User: Which surface of the target, an IMPACT family protein from Peptoniphilus, does this 90-residue minibinder cover?

Target sequence: MYNSILKNGKAEIEIKKSIFIGRAFFVKSEDEALEILKNIKELERSATHNCHAYIIGEDGLTQRYSDDGEPSGTAGIPMLEVLKKEEMKNVLVIVTRYF

Starting binder: EKKKNVLVSVNGEDYPLSLSFDDDNFKIKLDSEDVFEFLSKLLGIEDDDDDLGPEELKAIIKLLVGIILPIVSSDSSSDDKELYIDFDKV

The two are predicted to dock like this:
């Protein structure tokens, strides 16, 4: 049993001179997730970090994350944990940080 | 642009965070002062600190993703549907 998203979404916040932009995308494959990540990294190429996590497949066995230069365990793992808690499959989340 | 509160529950207490969003483009903006207040109560953030520590970073990231996912998983963004996040759960 699994959930997925019905539409892509974006949220942002500014705190302590940093801007965080979170994005969520429906993805059917790792190739699709990596293509979207490439596009976001190009769009936000001035950002210091573009961290991500995804879970793909109805079995949820394809799971990946990256802190993209943030301290280990502070970005990618929390994002992956939220995906797991919400029982999400075929979802890519990306958090972009501008200092 | 619409305004509403999301309720974030931690340790059995609800904290309202103001957000604004554009339903047509699914853009959400969180109120920076409300988030700062929430983090200050949760983690003891000081106003004169210019940098975010690892716990603040984790909390901000969990909050961002925790708000996005319920919103994009819904068939309709309804004014009568309350946004609720159990922060202890995420």
């Amino acid at each position: 049993m699994y959930n997925s998203i019905l539409k892509n979404g974006k949220a942002e916040i500014e705190i302590k001179k940093s801007i965080f932009i979170g994005r969520a995308f429906f993805v059917k494959s790792e190739d699709e997730a990596l293509e979207i990540l490439k596009n976001i990294k190009e769009l936000e190429r001035s950002a210091t970090h573009n961290c991500h996590a995804y879970i793909i497949g109805e079995d949820g066995l394809t799971q990946r994350y990256s802190d993209d230069g943030e301290p280990s365990g502070t970005a990618g793992i929390p994002m992956l944990e939220v995906l797991k808690k919400e029982e999400m499959k075929n979802v890519l989340v990306i958090v972009t940080r501008y200092f | 642009e619409k305004k509403k509160n999301v309720l974030v529950s931690v340790n059995g207490e609800d904290y309202p965070l103001s957000l604004s969003f554009d339903d047509d483009n699914f853009k959400i903006k969180l109120d920076s002062e409300d988030v700062f207040e929430f983090l200050s109560k949760l983690l003891g953030i000081e106003d004169d600190d210019d940098d975010l520590g690892p716990e603040e970073l984790k909390a901000i990231i969990k909050l961002l993703v925790g708000i996005i996912l319920p919103i994009v998983s819904s068939d309709s963004s309804s004014d009568d549907k309350e946004l609720y996040i159990d922060f202890d759960k995420v």

Advisor: It covers a sheet and the helix beside it. The binder's third strand pairs with the target's strand at Lys10 and Glu12, while its second helix lies across target Phe20, Met79, Val82 and Val95. Every structure and binding effect here is a model's prediction, untested by any assay. The starting design is the current lead until a variant outranks it.

User: Does the V72T/D88N variant gain or lose affinity?

Advisor: Neither; predicted affinity is conserved. Threonine, similar in shape to valine, still rests against target Ile5 and Lys7 and adds a backbone hydrogen bond to Lys7. Binder Asn88 only grazes target Lys85.

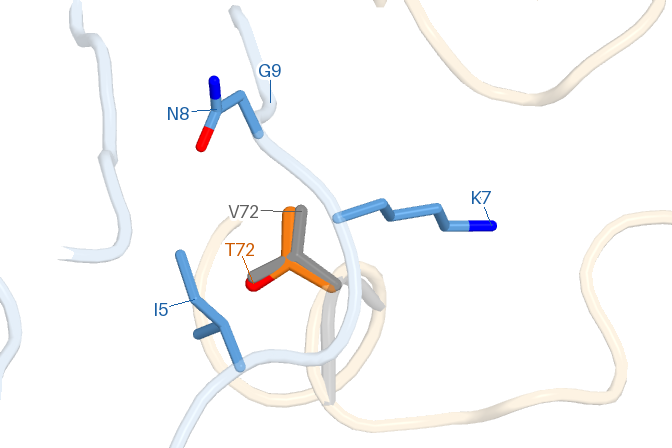
V72T near target Ile5 and Lys7, with the old side chain gray, the new one orange and target residues blue. Each close-up shows one of several predicted models, with close polar atoms joined by dashes; the text follows the consensus of the predictions, so the two can differ.

User: What is the binding consequence of F36Y/D50S?

Advisor: None is predicted. Tyrosine keeps phenylalanine's contact with target Ile15. Binder position 50 trades a salt bridge to target Lys17 for a hydrogen bond to Lys16. Binder Asp48 also pairs with that lysine, perhaps compensating.

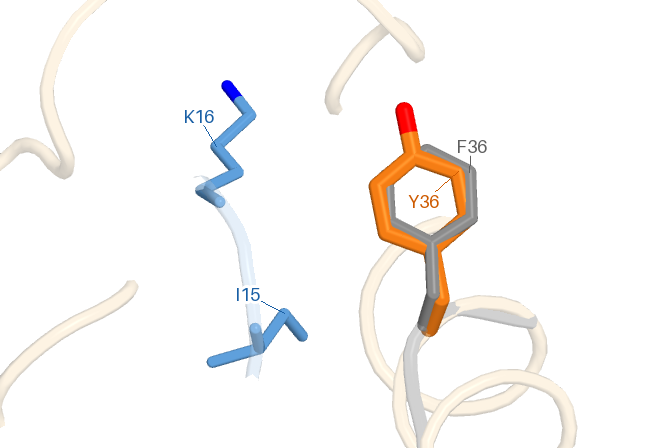
F36Y beside target Ile15 and Lys16.

User: Would F26M/L64F hurt the binder's grip?

Advisor: No, binding should hold steady, the model predicts. Binder Met26 preserves the contacts with target Lys7 and Lys10. Phe64 covers leucine's patch, including target Ala11, Ile13, Phe20 and Val95, and extends to Ile21 and Gly22 without evident benefit.

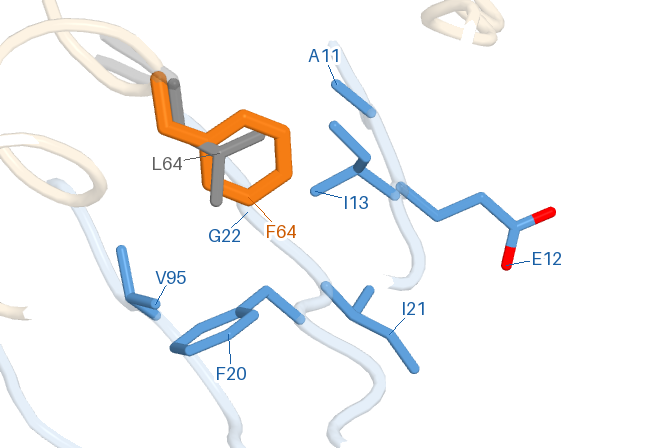
L64F among target Ala11, Ile13, Phe20 and Val95.

User: Does L39A/L64A give the target a stronger partner?

Advisor: No, a weaker one is predicted. Binder Ala64 hardly reaches target Ala11 and Ile13 and loses Phe20 and Val95, probably leaving a hydrophobic gap. Position 39 also loses its light touch on target Ile15, so either mutation may contribute.

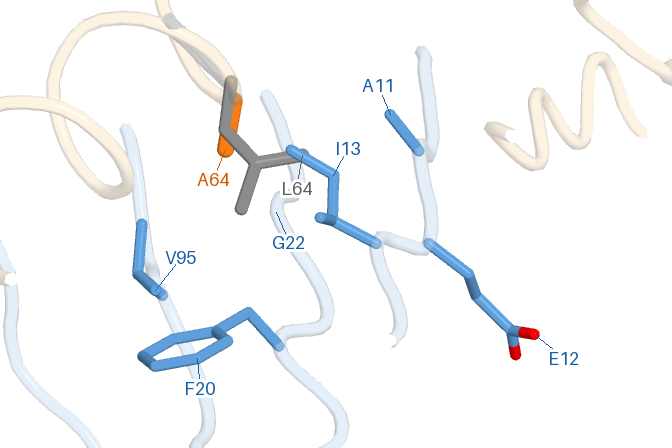
L64A facing target Ala11, Ile13, Phe20 and Val95.

User: Following F26L/S32A/D49Y, how does the binder compare with the current lead?

Advisor: It is expected to bind comparably. Leucine keeps position 26's contacts with target Lys7 and Lys10. Binder Ala32 cannot make serine's hydrogen bond to the target's Glu14 backbone, while Tyr49 settles against target Lys16 and bonds to it through the backbone. Those changes may offset each other.

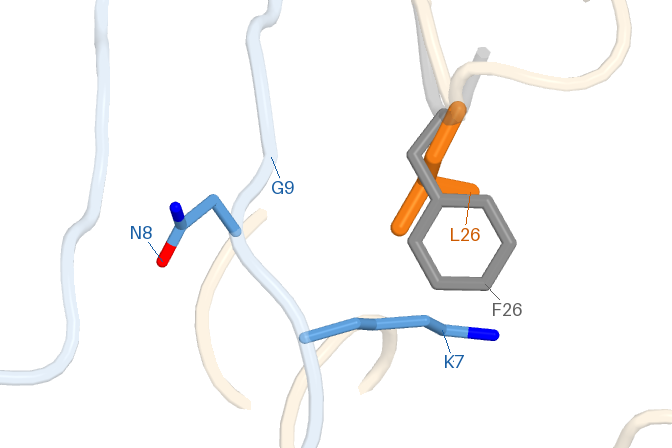
F26L near target Lys7, Asn8 and Gly9.

User: Does D50Y/D75E gain or lose affinity?

Advisor: Neither, by prediction. Binder Glu75 lies against target Leu6 as aspartate does. Tyr50 gives up the salt bridge to target Lys17 and merely brushes Lys16, which again suggests that bridge is dispensable.

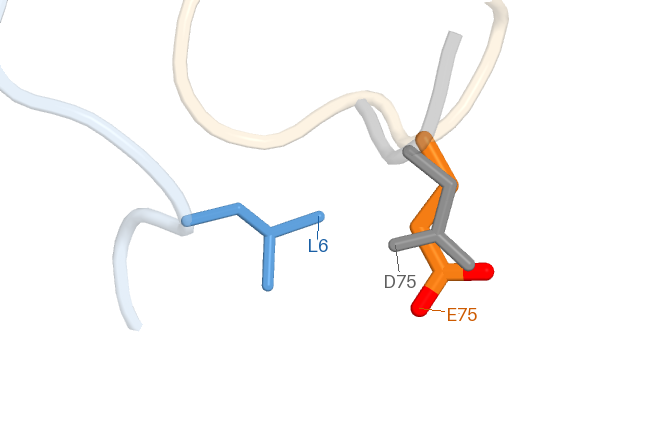
D75E beside target Leu6.

User: Can you sum up K29F/D49K/L64Y?

Advisor: Decline, as modelled. Binder Tyr64 hydrogen-bonds to the target's backbone but loses Val95, and Leu30 loses its strand pairing with target Glu12. Since phenylalanine is tolerated at 64, the added hydroxyl may be disruptive. However, binder Phe29 also loosens its contact with target Glu12, and Lys49, despite a backbone bond, brings positive charge near target Lys16.

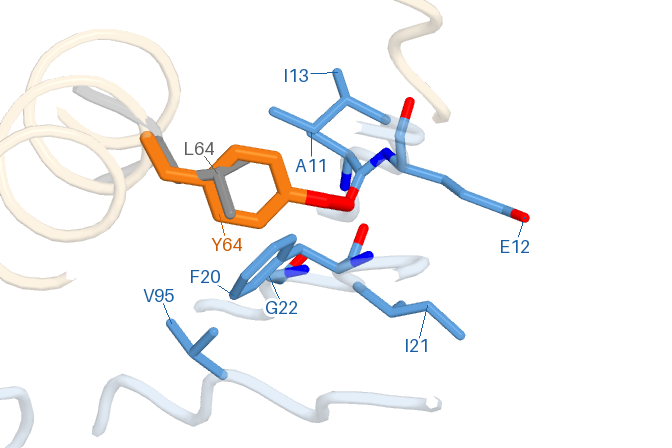
L64Y among target Ala11, Glu12, Phe20 and Gly22.

User: Would F26L/L57V/L69S weaken the grip?

Advisor: No, predicted binding holds. Binder Leu26 shifts from target Lys7 and Lys10 to Ser4. The smaller Val57 only skims target Phe20 and Thr74, as Ser69 does Leu83 and Met88. New packing elsewhere, including binder Val65 on target Val93, may compensate.

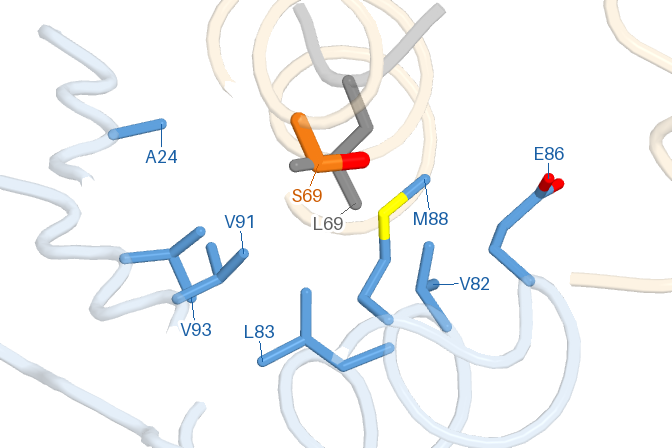
L69S near target Ala24, Leu83 and Met88.

User: Does S32I/E46L make a stronger partner?

Advisor: No, the prediction is a weaker one. Binder Ile32 replaces the hydrogen bond to target Glu14 with packing on Glu14 and Ile15. Alanine loses that bond harmlessly, so branched bulk is a likelier problem. Position 46 grazes target Lys16 before and after, though its mutation cannot be excluded.

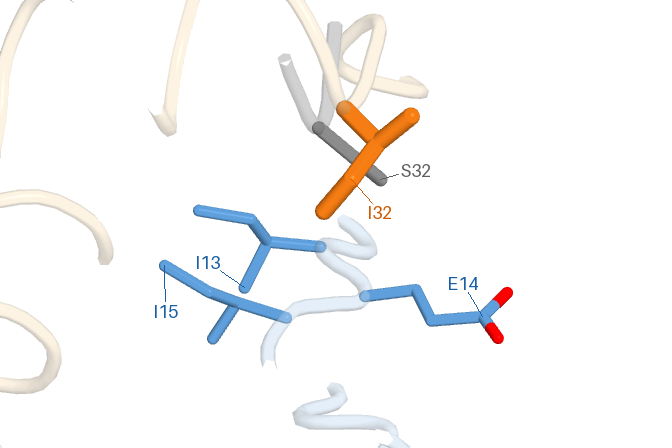
S32I beside target Ile13, Glu14 and Ile15.

User: How does the binder compare after K58L/I68L/L69F?

Advisor: Its computed binding is comparable. Binder Leu58 stays on target Pro78, Leu68 spreads toward Gly9 and Ala24, and Phe69 reaches Val82, Val91 and Val93. Meanwhile binder Ile61 loses target Met79, and Lys62 loses Pro78 and Val82, so the packing seems simply redistributed.

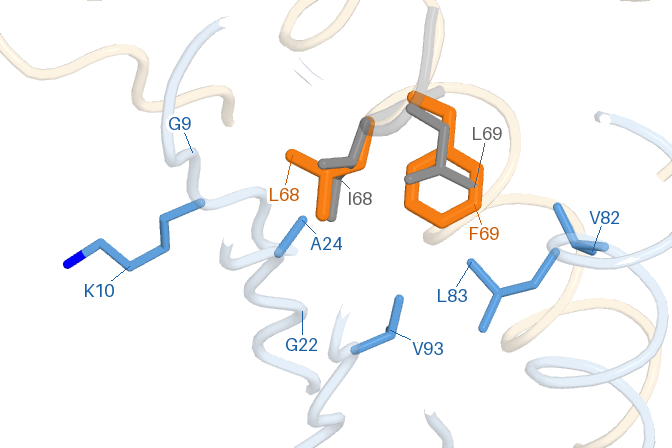
L69F and I68L near target Gly9, Ala24, Val82, Leu83 and Val93.

User: Does K27E/L30I/S32G gain or lose affinity?

Advisor: It gains predicted affinity and becomes the current lead. Binder Glu27 rests against target Lys10, removing a likely repulsion between lysines. Ile30 keeps leucine's contacts with target Glu12 and Ile13. Gly32 gives up serine's hydrogen bond but may let the first helix settle, as binder Val35 gains target Ile15 and Phe36 gains Lys16. No single mutation can be credited.

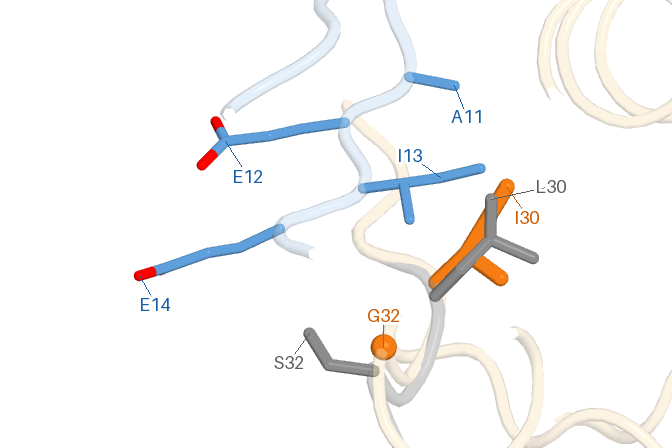
L30I and S32G along target Ala11 to Glu14.

User: What is the consequence of F26M/K62R?

Advisor: Improvement, by prediction, making this the current lead. Binder Met26 adds target Gly9 to the Lys7 and Lys10 contacts, while Arg62 touches Pro78 and Val82 more lightly than lysine does. F26M also appears in a neutral variant, and these contacts do not clearly explain the gain.

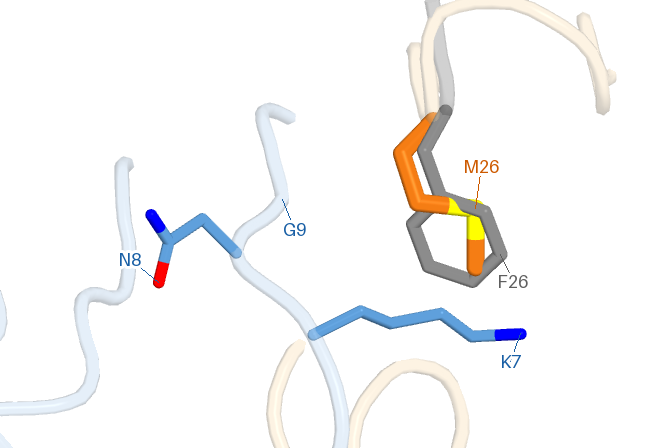
F26M beside target Lys7, Asn8 and Gly9.

User: Would M26N/L64W hurt the grip?

Advisor: Yes, it is predicted to weaken binding greatly. The short, polar Asn26 loses its packing on target Lys7 and Gly9 and its backbone bond to Lys10. Trp64 loses target Ala11 and Gly22, as does binder Ile68, suggesting that the large ring pushes the helix away. Either mutation could be responsible.

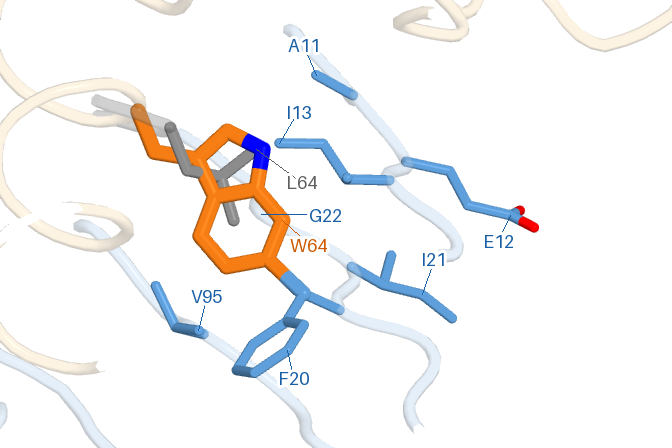
L64W among target Ile13, Phe20, Ile21 and Val95.

User: Does P54T/I61F/V65T offer the target a stronger partner?

Advisor: No, a far weaker one in the model. Binder Thr54 packs on target Thr74, Phe61 reaches beyond isoleucine's patch to Phe20, Cys51 and Glu70, and Thr65 puts a hydroxyl among Met79, Val82 and Val93. Yet binder Met26 loses its contacts along the target's strand. A rigid ring or a buried polar group may be shifting the whole binder.

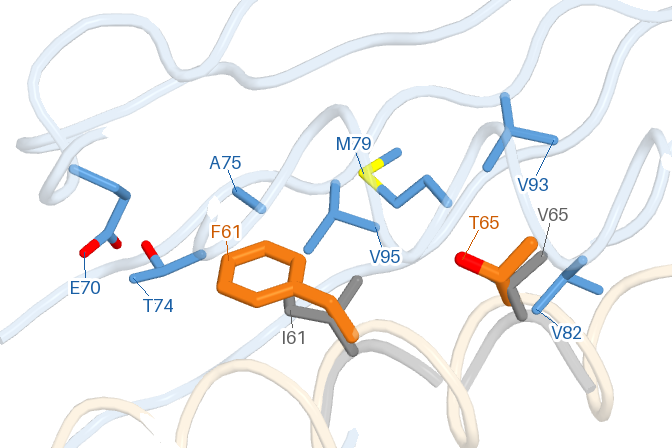
I61F and V65T near target Glu70, Ala75, Met79, Val82 and Val95.

User: Following F21V/I61M, how does binding compare?

Advisor: It is predicted to be better, and this becomes the current lead. Binder Met61 keeps target Ala75, Met79 and Val95 and adds Phe20, perhaps because a flexible chain fits where a ring is awkward. Binder Glu27 also forms a salt bridge with target Lys10. Position 21 has no lasting target contact either way, but could act through the fold.

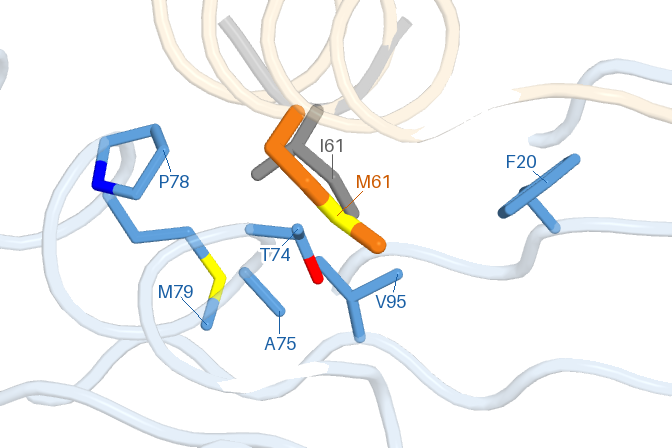
I61M among target Phe20, Ala75, Met79 and Val95.

User: Does L63I/V72T gain or lose affinity?

Advisor: It loses a great deal of predicted affinity. Binder Thr72 keeps valine's contacts with target Ile5, Leu6 and Lys7, and position 63 stays off the interface. Yet binder Met26 and Glu27 lose contacts with target Lys10. V72T is tolerated in the starting design, so isoleucine's branching may disturb the helix, though the local contacts cannot establish that.

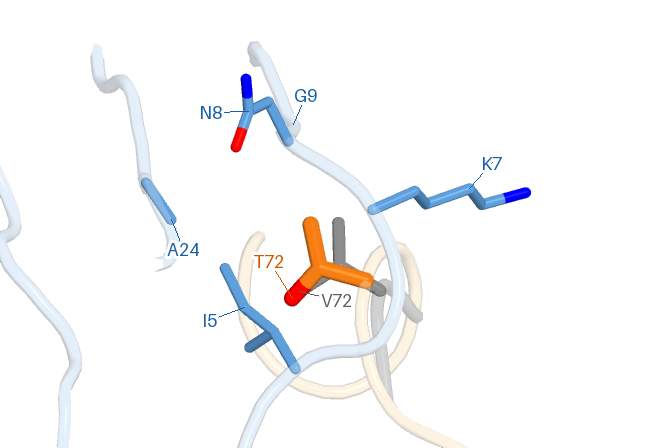
V72T near target Ile5, Lys7 and Gly9.

User: What does D47E/L64I do to binding?

Advisor: Nothing, by prediction. Binder Ile64, the same size as leucine, loses target Val95 but still covers Ala11, Ile13, Phe20 and Gly22. Glu47 just reaches target Lys16.

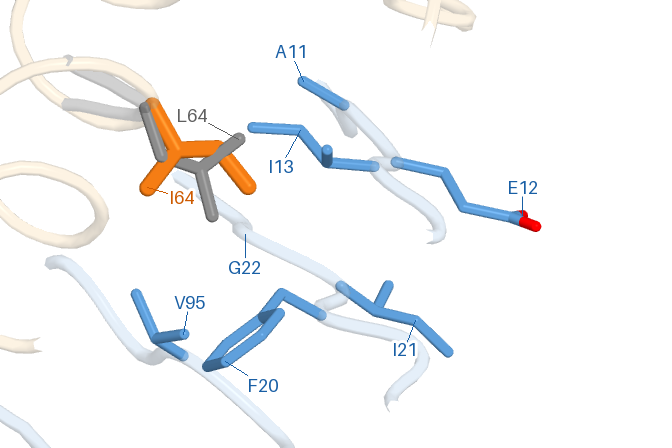
L64I among target Ala11, Ile13, Phe20 and Gly22.

User: Would I68L/I71V/D88N hurt the grip?

Advisor: No, binding is expected to hold steady. Binder Leu68 keeps target Ala11 and Gly22 and extends over their neighbors, with no evident advantage. Val71 and Asn88 make only glancing contacts, with target Lys7 and Lys85 respectively.

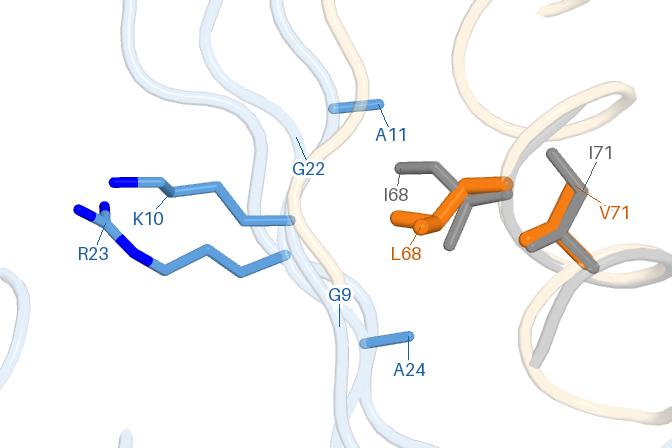
I68L and I71V near target Gly9, Ala11, Gly22 and Ala24.

User: Which design is best overall, and what does this target want?

Advisor: The best carries F21V/F26M/K27E/L30I/S32G/I61M/K62R. It is predicted to bind far better than the start, with a confidently modelled interface.

Final binder: EKKKNVLVSVNGEDYPLSLSVDDDNMEIKIDGEDVFEFLSKLLGIEDDDDDLGPEELKAIMRLLVGIILPIVSSDSSSDDKELYIDFDKV

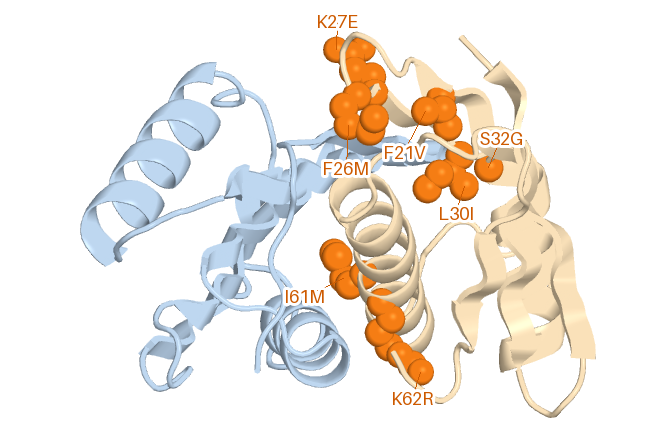
The final complex, with the target pale blue, the binder pale orange and side chains differing from the start as orange spheres.

The predictions favor intact backbone pairing between binder positions 26, 28 and 30 and target Lys10 and Glu12. Along that stretch they favor a hydrophobic side chain such as methionine at 26, glutamate at 27 facing target Lys10, and a small residue at 32.

On the binder's second helix, they favor methionine at 61 against target Phe20 and Met79, leucine, isoleucine or phenylalanine at 64 over Ala11 and Ile13, and valine at 65 against Val82. Positions 57, 68 and 69 appear more forgiving, as does loop position 50.

The mutations to treat warily, each seen only alongside others, are alanine, tyrosine or tryptophan at 64, asparagine at 26, isoleucine at 32 or 63, phenylalanine at 61 and threonine at 65. Overall, the predictions favor hydrophobic packing that fills the surface without disturbing the paired strands.